The starting design was an 87-residue helical minibinder that laid its first and third helices against a bacterial Roadblock/LC7 domain-containing protein. Every structure and outcome described here came from computation, and none from a binding measurement.

Target sequence: MAVVTKVEQMNGVLRNLSHSSADIIGSAILTSDGFVVASMLPAELNEEMISAMAATLLGAGEQIANEVVKSSLEQAFVKAKEGYVFVNAITEHEVLLILTTSRVKLGLIFMEARKRSEELLKVL

Starting binder: SQEEAIKEFKKQYKEIKKEFIALYDMPKKEIIKKSKKNIKKQEKILEKVREAVKKASPENLSEFLLLEFLHEKALMAFKSMLKRLKN

Both helices leaned on the target's Phe35. The first also reached Lys6, Val7 and Val37, and the third ran past Glu48, Asp33 and Glu94. Each step altered the best design so far, the incumbent. Swapped residues always belong to the binder, and the residues they touch to the target.

The first step changed aspartate 25 to proline. The aspartate had rested on Thr5 and Lys6 and hydrogen-bonded to the Lys6 backbone. This form was predicted to grip far less tightly. It had no reliable pose, perhaps because proline cannot make that side-chain bond and strains helices.

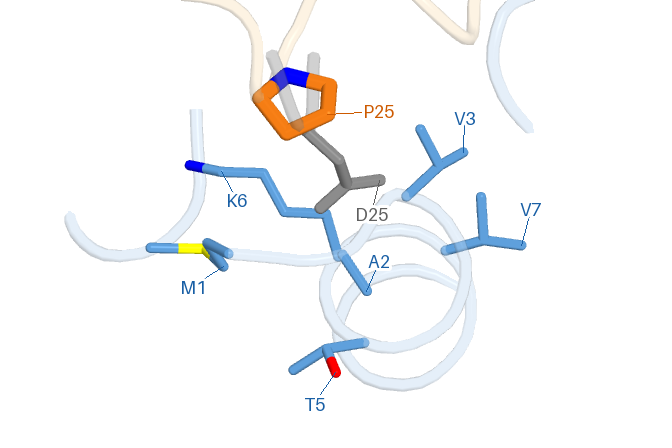
Aspartate 25 to proline near Thr5, Lys6 and Val7, with the old side chain gray, the new one orange and target residues blue. In every panel, a dashed line is a polar contact in that particular model; only those that persist from model to model count as bonds in the text.

Next came tyrosine 13 to valine, lysine 73 to tryptophan and alanine 74 to leucine. The tyrosine and alanine had touched Phe35, while the lysine bonded to the Asp33 backbone. Predicted binding fell steeply. No convincing complex emerged; losing one ring and adding bulk may have spoiled the fit around Phe35.

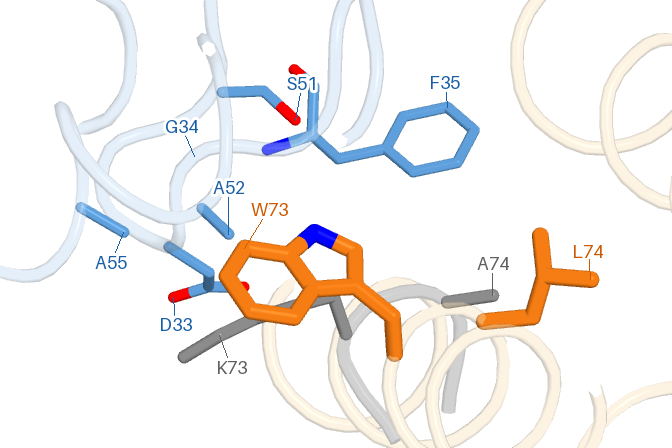
Lysine 73 to tryptophan and alanine 74 to leucine, near Asp33 and Phe35.

The third step combined tyrosine 13 to phenylalanine, lysine 73 to arginine and methionine 76 to alanine, the methionine having lain against Asp33. The model placed this variant about level with the incumbent, which stayed. Phe13 touched Phe35 and Glu48, Arg73 only grazed the target, and Ala76 still met Asp33, suggesting that methionine's length was dispensable.

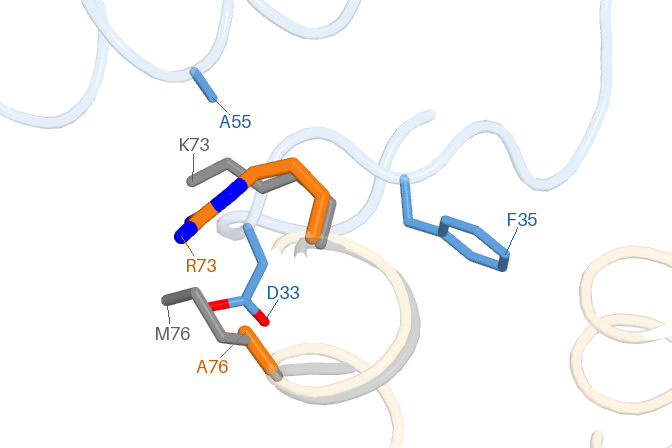
Lysine 73 to arginine and methionine 76 to alanine, near Asp33 and Phe35.

Lysine 17 to arginine, isoleucine 21 to valine and arginine 84 to glutamate followed. The old residues had, respectively, paired with Glu47, covered Val7 and Val37, and paired with Glu94. The computed grip was weaker, and the pose uncertain. Repulsion between the new glutamate and Glu94 was one possible cause.

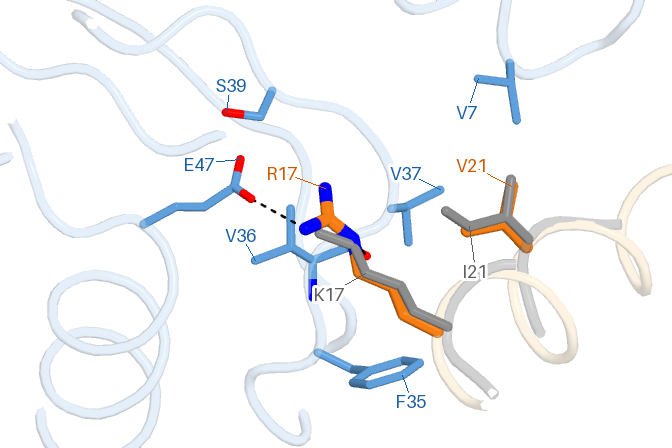
Lysine 17 to arginine and isoleucine 21 to valine, near Val7, Val37 and Glu47.

Step five made tyrosine 24 to threonine, phenylalanine 69 to glutamine and lysine 73 to arginine. The tyrosine had nestled among Lys6, Met10, Val37 and Leu124 and bonded to Glu94; the phenylalanine had touched Ala52. Modelled binding dropped sharply, without a dependable pose. Threonine was probably too short to fill the tyrosine's place, though three swaps shared the result.

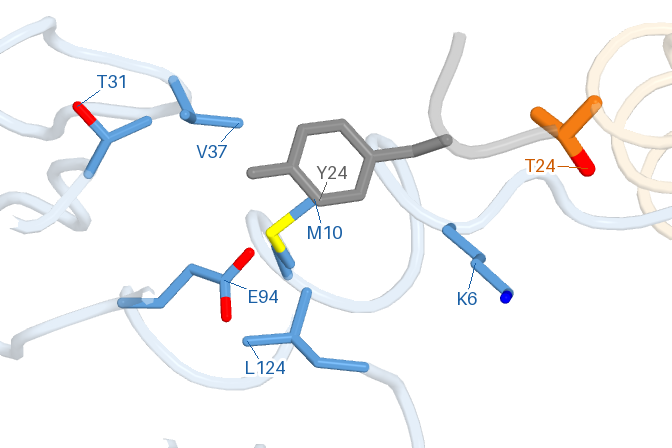
Tyrosine 24 to threonine, overlaid on the earlier pose, near Lys6, Met10, Val37 and Glu94.

Lysine 73 to tyrosine and alanine 74 to isoleucine revisited the pair beside Asp33 and Phe35. The prediction put this variant below the incumbent. Its placement was unresolved, again suggesting little room for bulk there.

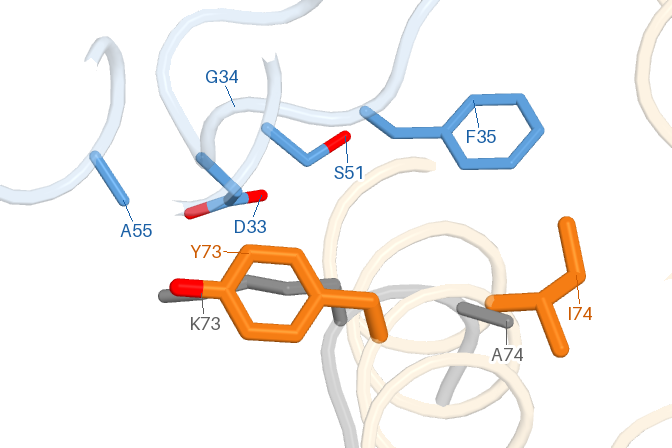
Lysine 73 to tyrosine and alanine 74 to isoleucine, near Asp33 and Phe35.

Leucine 70 to methionine altered a contact with Glu48, and arginine 84 to glutamine altered one with His93 and Glu94. This form was expected to grip about as tightly and was not adopted. Met70 kept its contact, while Gln84 hydrogen-bonded to His93, possibly offsetting the lost salt bridge.

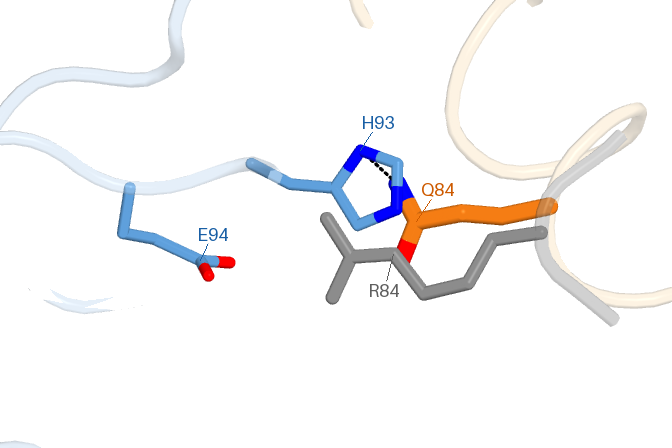
Arginine 84 to glutamine, near His93 and Glu94.

The eighth step paired aspartate 25 to asparagine, at the Lys6 contact, with phenylalanine 69 to leucine, over Ala52. Predicted binding went down. Asn25 kept the backbone bond but no longer packed against Lys6, and Leu69 made no lasting contact. The missing negative charge beside Lys6 may have mattered.

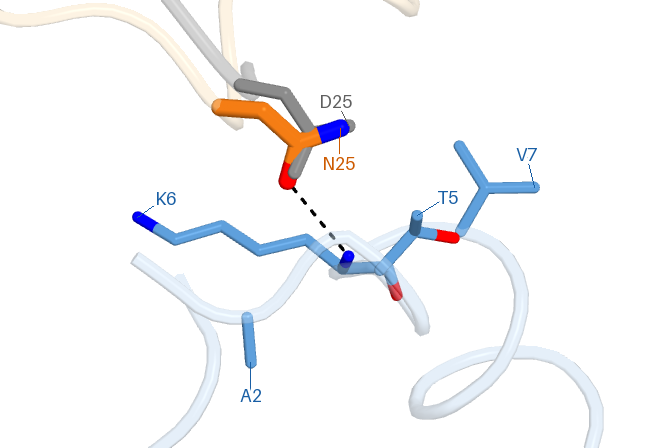
Aspartate 25 to asparagine, near Thr5, Lys6 and Val7.

Isoleucine 21 to lysine, over Val7 and Val37, came with methionine 76 to alanine, beside Asp33. The model placed this design above the incumbent, and both swaps were carried forward. Lys21 retained both valines, added Ala38 and hydrogen-bonded to Asn11, while Ala76 still met Asp33. Lysine's hydrocarbon stem plausibly stood in for isoleucine while its tip reached a polar partner, although neither swap was tested alone.

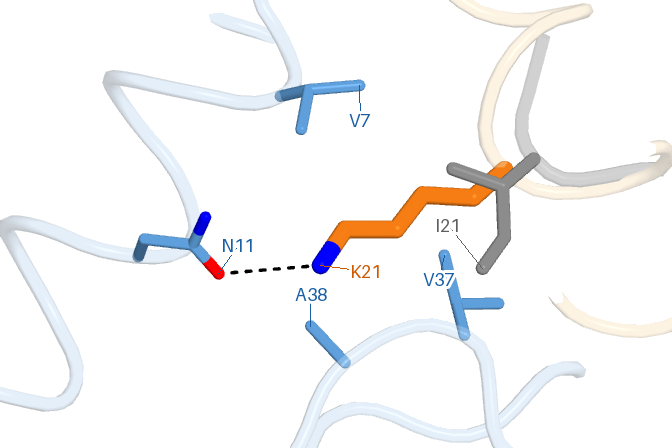
Isoleucine 21 to lysine, near Val7, Asn11, Val37 and Ala38.

Phenylalanine 20 to tyrosine and phenylalanine 69 to tyrosine added hydroxyls to rings that touched Thr31, Phe35 and Val37, and Ala52 and Ala55, respectively. The predicted grip loosened. Tyr20 kept its partners, but Tyr69 lost Ala55 and the binder's Lys21 lost Val7 and Asn11, hinting at a shifted fit.

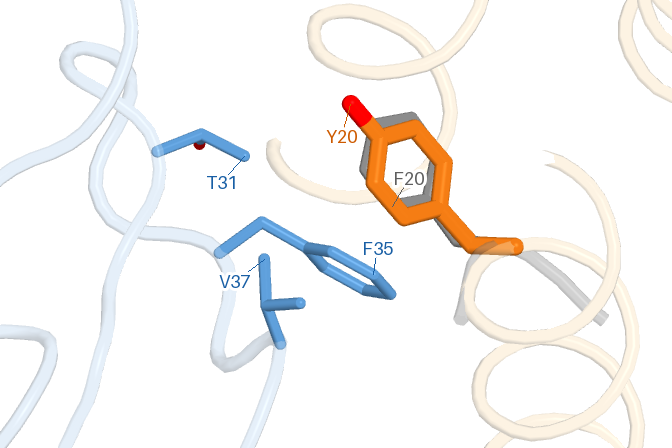
Phenylalanine 20 to tyrosine, near Thr31, Phe35 and Val37.

Step eleven joined phenylalanine 69 to tyrosine, lysine 73 to arginine and arginine 84 to lysine, at contacts with Ala52, Phe35 and Glu94. Computed binding fell a long way. No trustworthy pose remained to explain why such conservative swaps cost so much together.

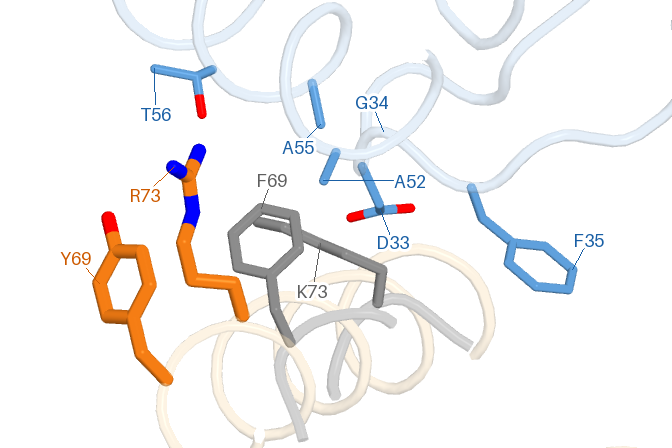
Lysine 73 to arginine and phenylalanine 69 to tyrosine, overlaid on the earlier pose, near Phe35, Ala52 and Ala55.

Then came lysine 33 to glutamate, away from the interface, leucine 70 to methionine, against Glu48, and alanine 76 to lysine, against Asp33. The prediction placed this variant far below the incumbent, with no settled pose. Met70 had been tolerated earlier, so suspicion fell on the other swaps or the combination.

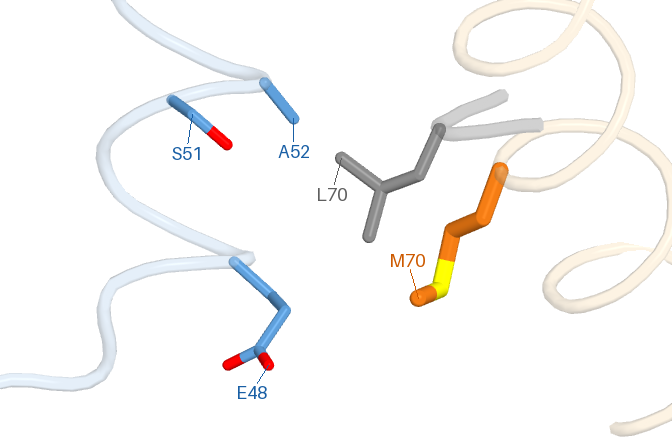
Leucine 70 to methionine, overlaid on the earlier pose, near Glu48 and Ala52.

Phenylalanine 20 to tyrosine, beside Phe35, returned with leucine 66 to glycine, where the leucine had covered Glu48 and Met49. This form was modelled as gripping less tightly. Tyr20 lost Val37, and Gly66 made no steady contact. Glycine may have both removed packing and loosened the helix.

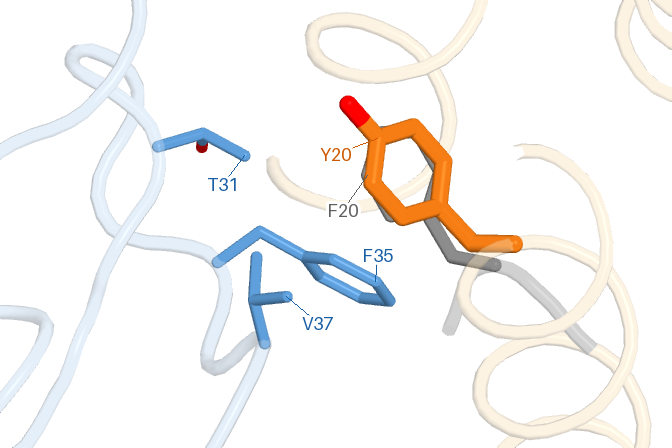
Phenylalanine 20 to tyrosine, near Thr31, Phe35 and Val37.

Step fourteen changed only proline 58 to lysine, at a third-helix position with no regular target contact. Predicted binding went up, and this became the incumbent. Lys58 also stayed clear of the target, so contacts did not explain the gain; removing proline may have steadied the helix.

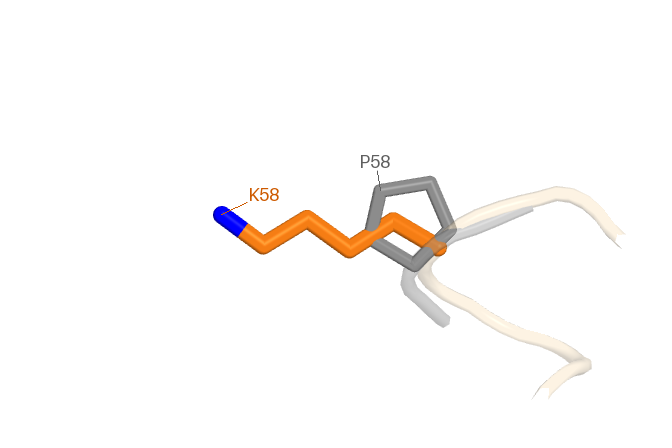
Proline 58 to lysine, with no target residue close enough to draw.

Phenylalanine 20 to tyrosine was then combined with phenylalanine 69 to leucine and leucine 70 to alanine, at contacts that included Phe35, Ala52 and Glu48. The model rated this above the incumbent, and all three were kept. Tyr20 held Thr31 and Phe35, Leu69 held Ala52, and Ala70 only brushed Glu48. The binder's Lys17 gained a salt bridge to Glu48, and its Lys73 reached Ala52 and the Asp33 backbone. Smaller side chains may have let the third helix settle, but Tyr20 and Leu69 had each appeared in losing variants, so credit belonged to the combination.

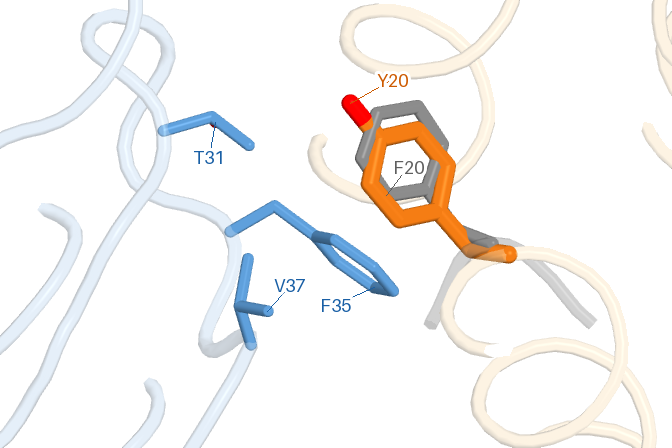
Phenylalanine 20 to tyrosine, near Thr31, Phe35 and Val37.

Lysine 36 to glutamate, off the interface, accompanied arginine 84 to proline, at the Glu94 salt bridge. The expected grip was far weaker, and no firm pose was found. Proline could have distorted the helix while offering no polar replacement for arginine.

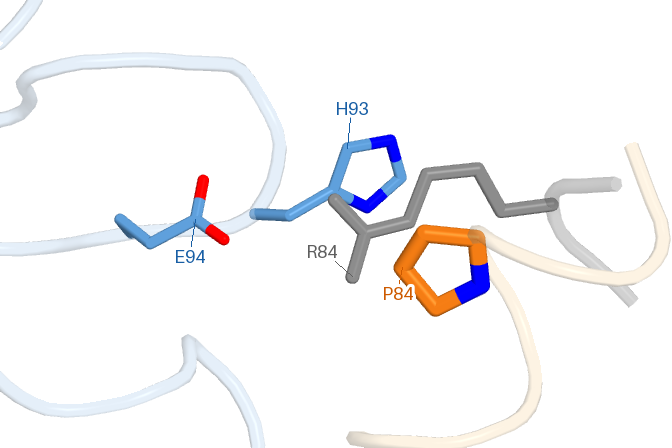
Arginine 84 to proline, overlaid on the earlier pose, near His93 and Glu94.

Glutamate 8 to lysine, glutamine 12 to glutamate and lysine 36 to glutamate all involved residues without steady target contacts. Predicted binding stayed roughly put, and the incumbent remained. The new residues made no lasting contacts either. Tolerance of Glu36 here pointed toward proline as the previous step's problem.

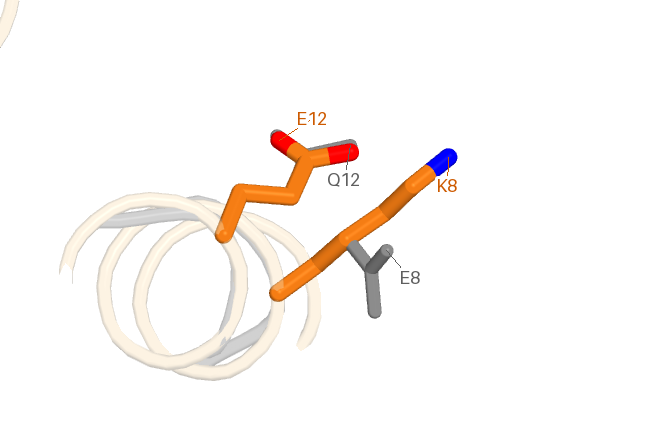
Glutamate 8 to lysine and glutamine 12 to glutamate, with no target residue close enough to draw.

Lysine 17 to leucine replaced a residue that lay on Phe35 and formed salt bridges with Glu47 and Glu48. The prediction placed it far below the incumbent. Leu17 still touched Phe35 but lost both bridges, so this lone swap strongly suggested that the charge mattered.

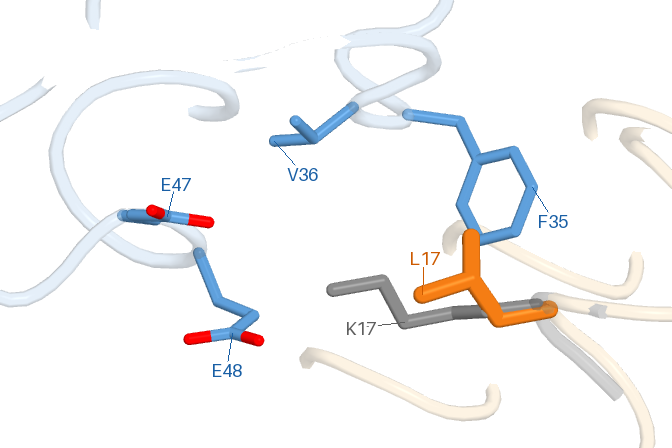
Lysine 17 to leucine, near Phe35, Glu47 and Glu48.

Step nineteen combined aspartate 25 to serine, leucine 66 to methionine and alanine 76 to arginine, at contacts with Lys6, Met49 and Asp33. This form was predicted to grip much less tightly. Met66 and Arg76 kept their partners, but Ser25 scarcely reached Thr5 and Lys6, and the binder's Lys73 shifted its bonds from Asp33 to Gly34, Glu48 and Ser51. Losing the aspartate's backbone bond was a plausible contributor.

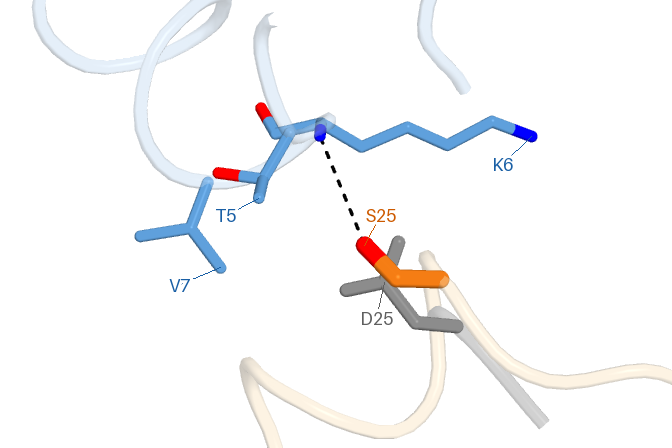
Aspartate 25 to serine, near Thr5, Lys6 and Val7.

The best design was therefore that of step fifteen, carrying Tyr20, Lys21, Lys58, Leu69, Ala70 and Ala76. It was predicted to bind far better than the start, with a confidently modelled interface.

Final binder: SQEEAIKEFKKQYKEIKKEYKALYDMPKKEIIKKSKKNIKKQEKILEKVREAVKKASKENLSEFLLLELAHEKALAAFKSMLKRLKN

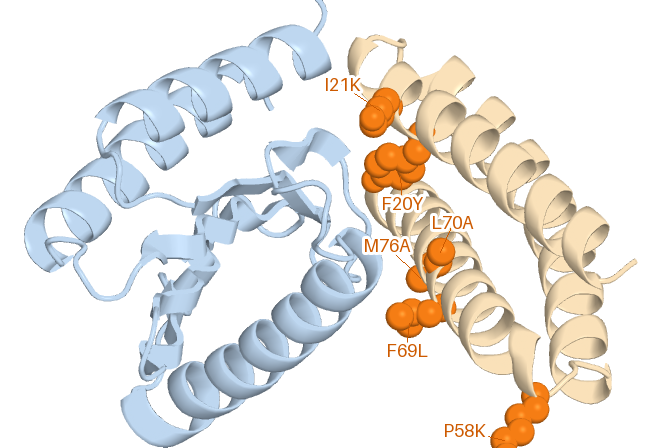
The final complex, with the target pale blue, the binder pale orange and the side chains that differ from the start as orange spheres.

The predictions favored a binder that surrounded the target's Phe35, with aromatic rings at binder positions 13 and 20 and small alanines at 74 and 77. The clearest preference was for lysine at 17, facing the target's Glu47 and Glu48. The first helix also did best with tyrosine at 24, among the target's Met10, Val37 and Glu94, aspartate at 25 against its Lys6, and lysine at 21 over its Val7.

On the binder's third helix, the models favored lysine over proline at 58, hydrophobic residues at 66 and 69, alanine at 70 and 76, lysine at 73, and arginine or glutamine at 84 near the target's His93. They disfavored new prolines or glycine in the contacting helices, added bulk at 73 and 74, and long basic side chains at 76, though most of these lessons rested on swaps made in groups.